Fitting a minibinder to a PAS fold protein

How does a small protein cover an oily surface while accommodating the polar and charged groups around it? That is the problem posed by this site on a PAS fold protein from an unclassified Synechococcus. A helix and several strands present leucine, valine, isoleucine and phenylalanine, with aspartate, glutamate and asparagine nearby.

Target sequence: MENLLSLVVNATDNCIYVKDRDLRFLFVNSAVSRLYEADAESMIGKSDIDFIAPEQSALFNEADRRVIDSGVKECFRFEIEIKGVIYIAEDHKFPVMIDGSRCVAGIGVLTPKAG

Starting binder, 77 residues: MSRQDEVLRRMLRDLDSDRAFLGETLDVELARARREGGPRSSNLRVALFEAFAAENPGLSYEEAKLRFNDELAATLR

All structures and effects described here are a model's predictions, plausible but unconfirmed by experiment. Each variant is made from the best design so far, called the parent, and compared with it.

Binder Ser42, in a loop, hydrogen-bonds to target Glu90 and His92 and rests against the histidine. What is the net effect of S42L on binding?

Prediction: A net gain, and this variant becomes the parent. Leu42 lies against target Glu90, Gly108 and Val109, and its backbone hydrogen-bonds to His92. Covering more of the strands probably repays the loss of the hydroxyl.

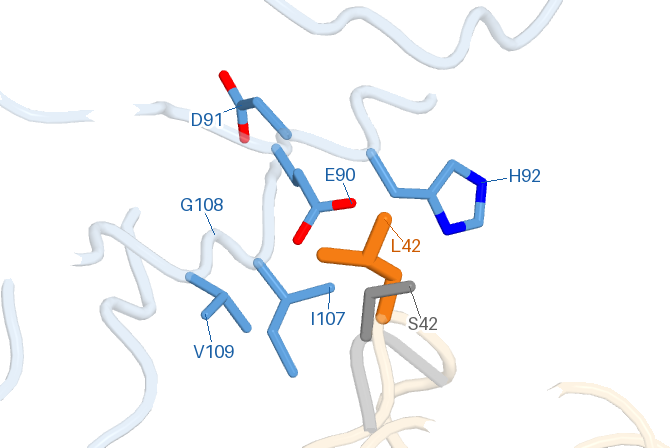
S42L, with the old side chain gray, the new one orange and target residues blue, including Glu90, His92, Gly108 and Val109. The close-ups each come from a single predicted structure, whose polar contacts are dashed; some don't hold up in repeat predictions, and the text doesn't count them.

Binder Leu48, in helix 3, touches target Val8 and Val9. Does L48Y raise, lower or preserve binding?

Prediction: Lowers it greatly. The model cannot place the binder reliably, so no new contacts can be described. Tyrosine may be too bulky to fit against the target helix.

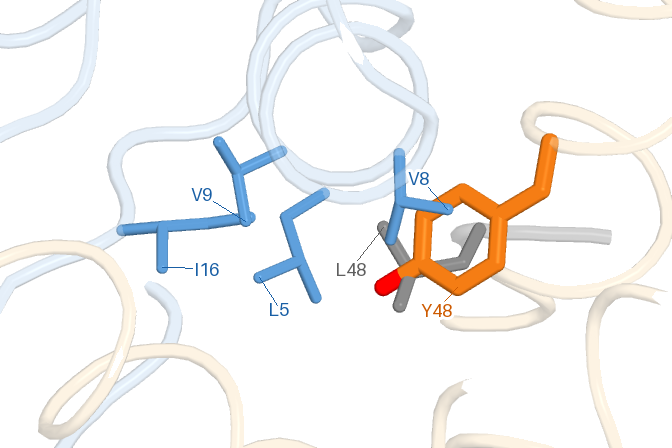
L48Y beside target Leu5, Val8, Val9 and Ile16.

Binder Leu15, in helix 1, leans on target Phe94. Is binding worse or better with L15W?

Prediction: Neither; about unchanged, so the parent stays. Trp15 reaches target His92 as well as Phe94, but binder Arg40 stops packing against target Asp13 and Asn14. The gain and loss may cancel.

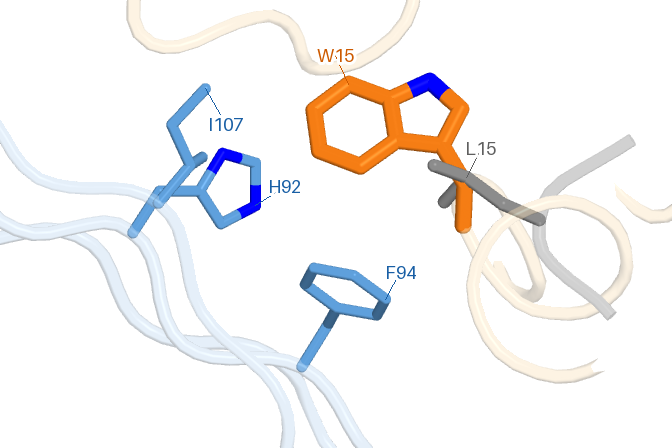
L15W with target His92, Phe94 and Ile107.

The parent still has Leu15 against target Phe94. What is the net effect of L15Y on binding?

Prediction: A net gain, and Tyr15 is carried forward. It too contacts Phe94, while binder Arg19 now approaches the like-charged target Lys73. A single aromatic ring may suit this spot better than leucine or the larger tryptophan, but the contacts alone do not explain the gain.

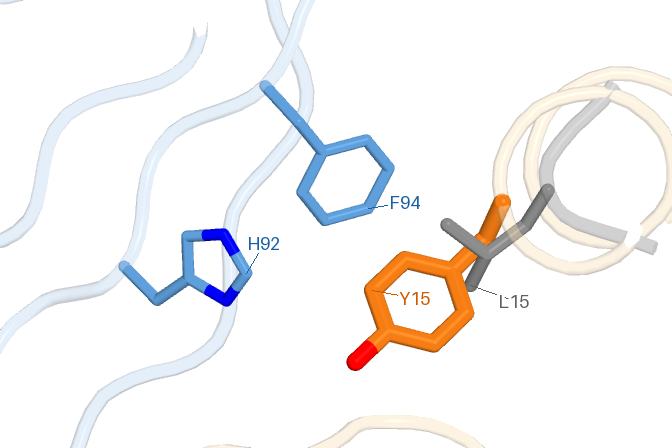
L15Y with target His92 and Phe94.

Binder Glu55, in helix 3, touches target Ala11. Does E55W raise, lower or preserve binding?

Prediction: Roughly preserves it, and Glu55 stays. Trp55 spreads over target Leu7, Val8 and Ala11, so extra nonpolar contact here appears to bring little benefit.

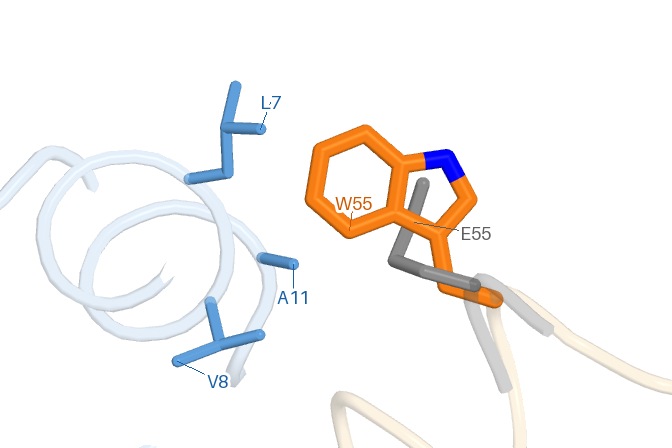
E55W beside target Leu7, Val8 and Ala11.

Binder Tyr15 meets target Phe94, and binder Glu55 meets target Ala11. Is binding worse or better with Y15L and E55Q together?

Prediction: Worse, and neither is kept. Both new residues retain those partners, but binder Met11 loses contact with target Ile16 and Val18, and binder Asp18 loses a salt bridge to target Lys73. Undoing the helpful tyrosine is a likely cause, although the share due to E55Q is unknown.

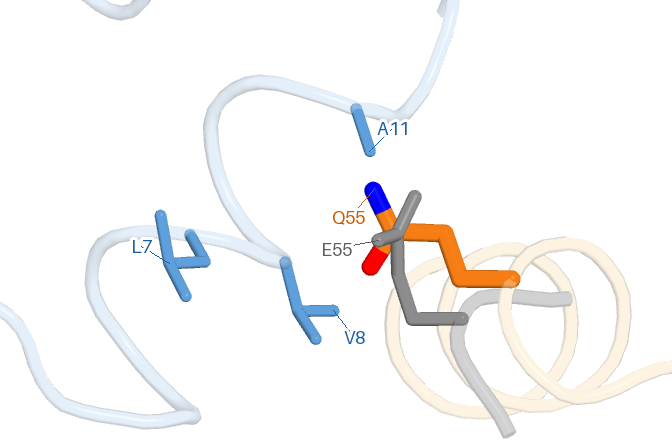
E55Q with target Leu7, Val8 and Ala11.

Binder Leu12, in helix 1, sits against target Leu5. What is the net effect of L12M on binding?

Prediction: Essentially no net effect, so Leu12 stays. Met12 touches the same leucine, suggesting that either medium-sized nonpolar side chain can serve.

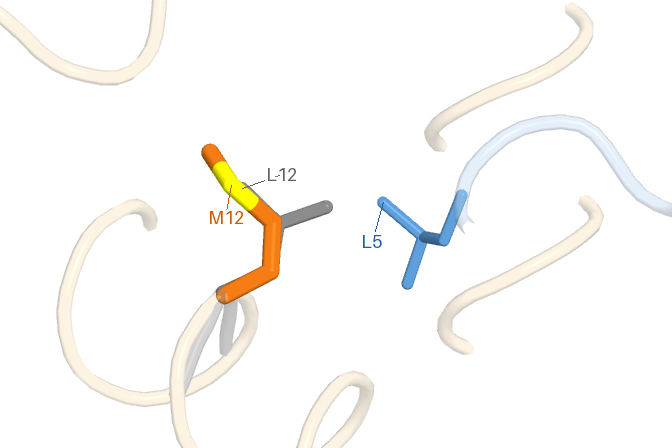
L12M next to target Leu5.

Binder Asp14, in helix 1, touches target Val96 and hydrogen-bonds to the backbone of target Met97. Does D14M raise, lower or preserve binding?

Prediction: Lowers it. Met14 contacts target Pro95 and Val96, but the hydrogen bond is gone. A backbone amide is best satisfied by a polar partner, and added nonpolar contact probably cannot make up for the carboxylate.

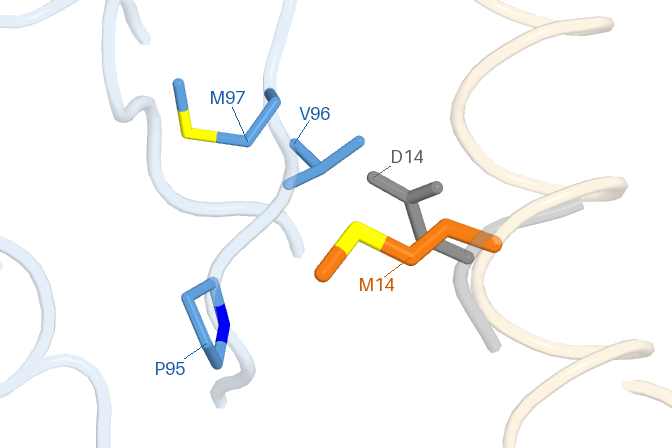
D14M with target Pro95, Val96 and Met97.

The backbone of binder Ser41 hydrogen-bonds to target Asn14, while binder Leu48 touches target Val8 and Val9. Is binding worse or better with S41D and L48Y together?

Prediction: Much worse. The binder shifts, Asp41 has no lasting target contact, and Tyr48 lies against target Leu4 and Leu5. Binder Leu42 also loses its backbone bond to target His92. L48Y was very damaging alone and may account for the loss; S41D does not rescue it.

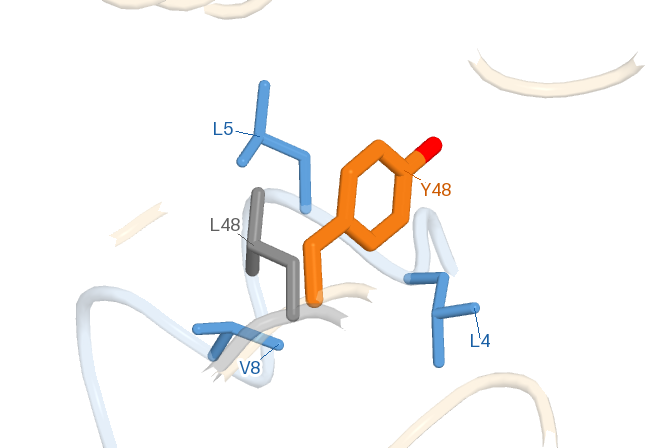
L48Y near target Leu4, Leu5 and Val8, with the parent superimposed on the variant.

Binder Leu42 covers target Glu90, Gly108 and Val109 and bonds through its backbone to His92, while binder Leu44 touches target Ile16. What is the net effect of combining L42S and L44A?

Prediction: A large net loss in binding, with no dependable placement of the binder. Shrinking both leucines probably removes much of the loop's hold on the strands. Serine was already the poorer choice at 42, but the cost of L44A is not isolated.

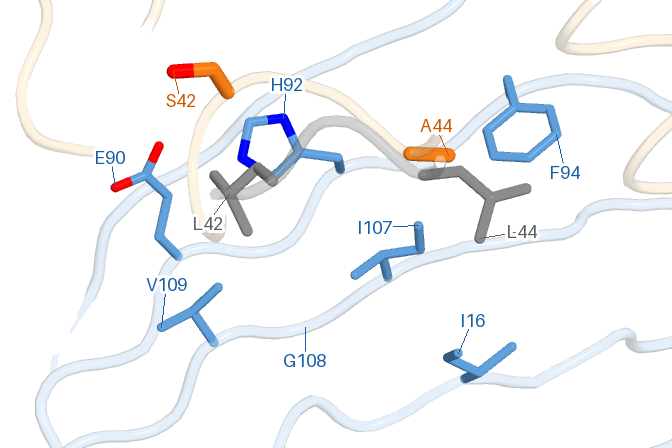
L42S and L44A among target residues including Ile16, Glu90, His92 and Val109.

Binder Arg40, in the same loop, lies against target Asn14 and Val109. Does R40P raise, lower or preserve binding?

Prediction: Preserves it, more or less, and Arg40 stays. Pro40 keeps only the Val109 contact, which suggests that arginine's charge and length are dispensable here.

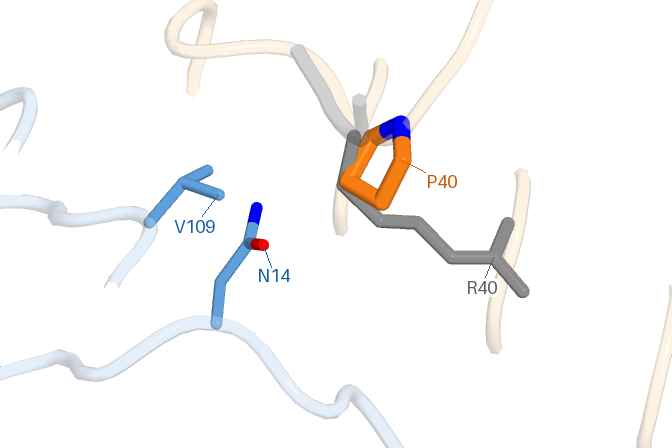
R40P with target Asn14 and Val109.

Binder Phe52, in helix 3, rests on target Leu4 and Val8. Is binding worse or better with F52R?

Prediction: Far worse. Arg52 finds no stable target partner and the binder moves, losing the hydrogen bonds from its Asp5 to target Ser6 and from its Asp14 to target Met97. A charged group is probably a poor replacement for a ring on this oily helix face.

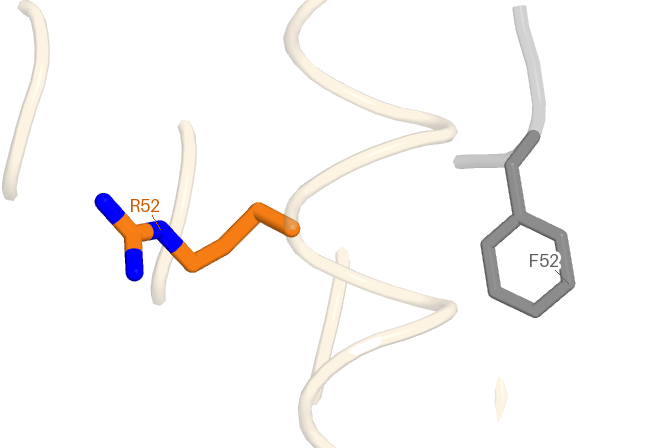
F52R, with the parent superimposed on the variant.

Binder Leu44 contacts Ile16 on a target strand. What is the net effect of L44Y on binding?

Prediction: A large net loss. The binder's position becomes too uncertain to assign contacts. The space that holds leucine may not admit a longer, rigid side chain with a polar tip.

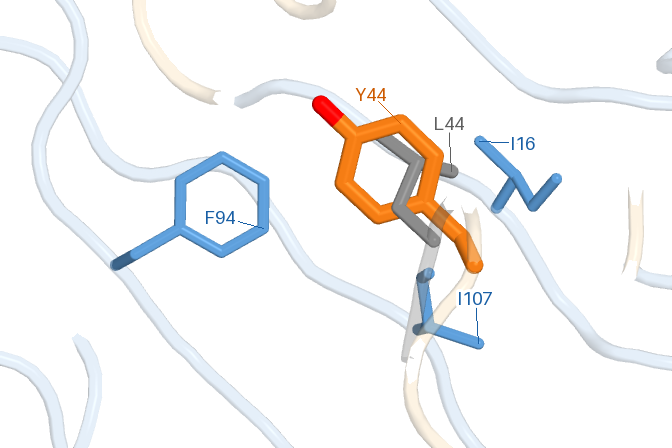
L44Y with target Ile16, Phe94 and Ile107.

Binder Ala47, in helix 3, only grazes target Thr12, Asn14 and Ile107. Does A47Y raise, lower or preserve binding?

Prediction: Lowers it sharply. Tyr47 presses against Thr12 and hydrogen-bonds to its backbone, but the neighbouring loop's contacts change. Binder Leu42 and Leu44 both reach target Ile107, while the former loses its backbone bond to target His92 and the latter leaves target Ile16. The ring seems to make room for itself at the loop's expense.

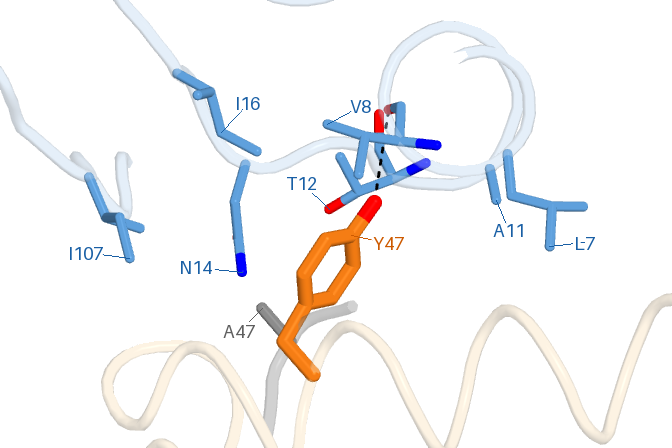
A47Y among target residues including Thr12, Asn14, Ile16 and Ile107.

Binder Ser41 bonds to target Asn14 through its backbone. Is binding worse or better with S41M?

Prediction: Much worse. Met41 keeps that bond, and binder Leu42 even gains packing against target His92, so the contacts do not explain the loss. Serine may support a loop shape that methionine disfavors.

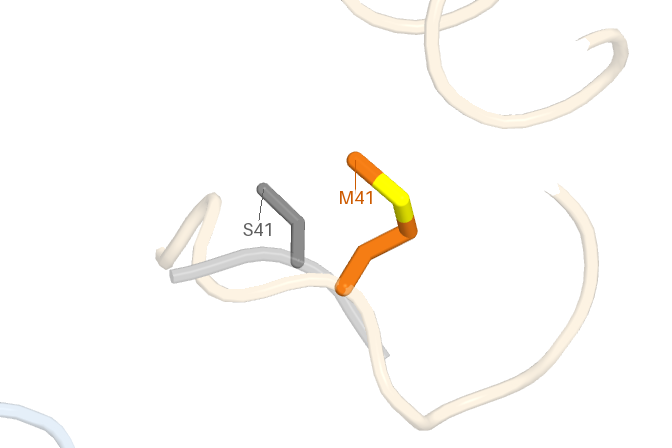
A close view of S41M in the binder.

Binder Asp5, in helix 1, touches target Met1 and hydrogen-bonds to target Ser6, while binder Leu44 meets target Ile16. What is the net effect of D5N with L44V?

Prediction: A large net loss in binding, and no trustworthy arrangement of the complex. Valine may be too short to replace leucine, in keeping with the other losses involving position 44, but D5N could also contribute.

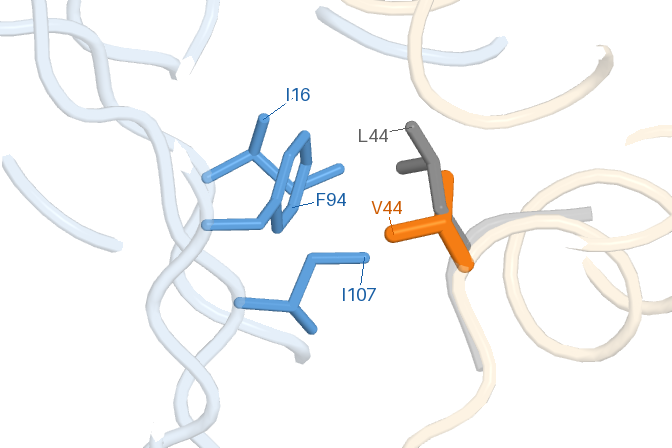
L44V with target Ile16, Phe94 and Ile107.

Binder Val7, in helix 1, touches target Val18, Leu26 and Ile98, while binder Glu24, in a loop, has no consistent target contact. Does V7I with E24M raise, lower or preserve binding?

Prediction: Raises it, and both substitutions are kept. Ile7 contacts Val18 and Leu26 but no longer Ile98, and Met24 has no regular target partner. Isoleucine may fill its space better, or methionine may act through the binder's own fold. The contacts do not settle this, and neither substitution can be credited alone.

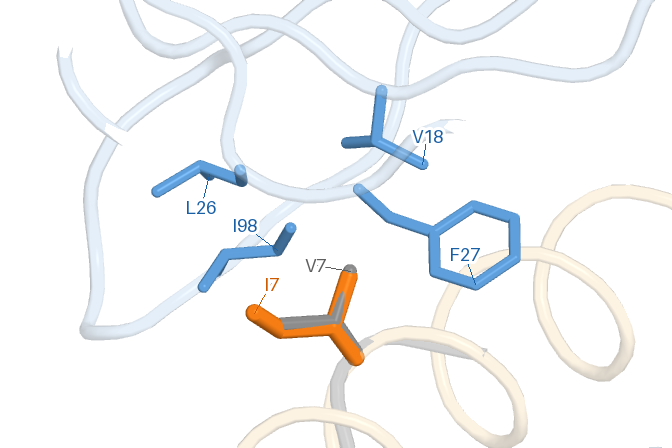
V7I with target Val18, Leu26, Phe27 and Ile98.

That variant is the best design overall, carrying V7I, L15Y, E24M and S42L. It is predicted to bind far better than the starting binder, with a confidently modelled interface.

Final sequence: MSRQDEILRRMLRDYDSDRAFLGMTLDVELARARREGGPRSLNLRVALFEAFAAENPGLSYEEAKLRFNDELAATLR

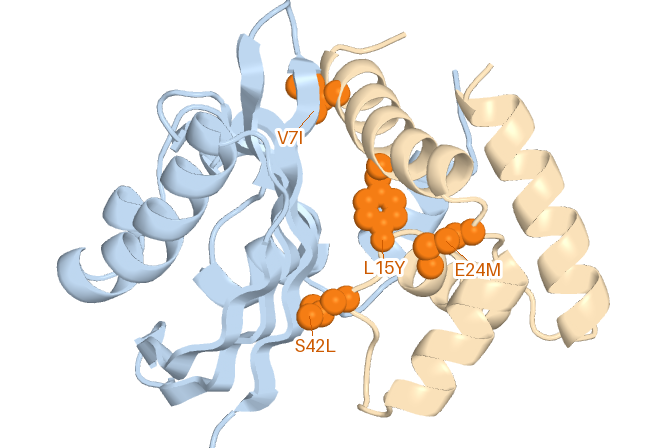
The final complex, with the target pale blue, the binder pale orange and side chains that differ from the start as orange spheres.

The predictions favor a binder whose nonpolar side chains are sized to the target's helix and strands. On the helix side, binder Leu48 and Phe52 meet target Val8, with Phe52 also covering target Leu4. On the strands, binder Leu42 lies over target Gly108 and Val109, binder Leu44 meets target Ile16, and binder Tyr15 meets target Phe94. Binder Ile7, Leu8 and Met11 extend this nonpolar face, although the latter two were never varied. Among polar binder residues, the predictions favor Asp14, which bonds to the target backbone, and the small Ser41 in the loop.

Binder positions 12, 40 and 55 each tolerate the single substitution tried, without a predicted gain. The predictions argue against tyrosine at 44, 47 or 48, arginine at 52, methionine at 14 or 41, and probably against shortening Leu44. They favor added bulk only where the existing packing and backbone hydrogen bonds largely survive it.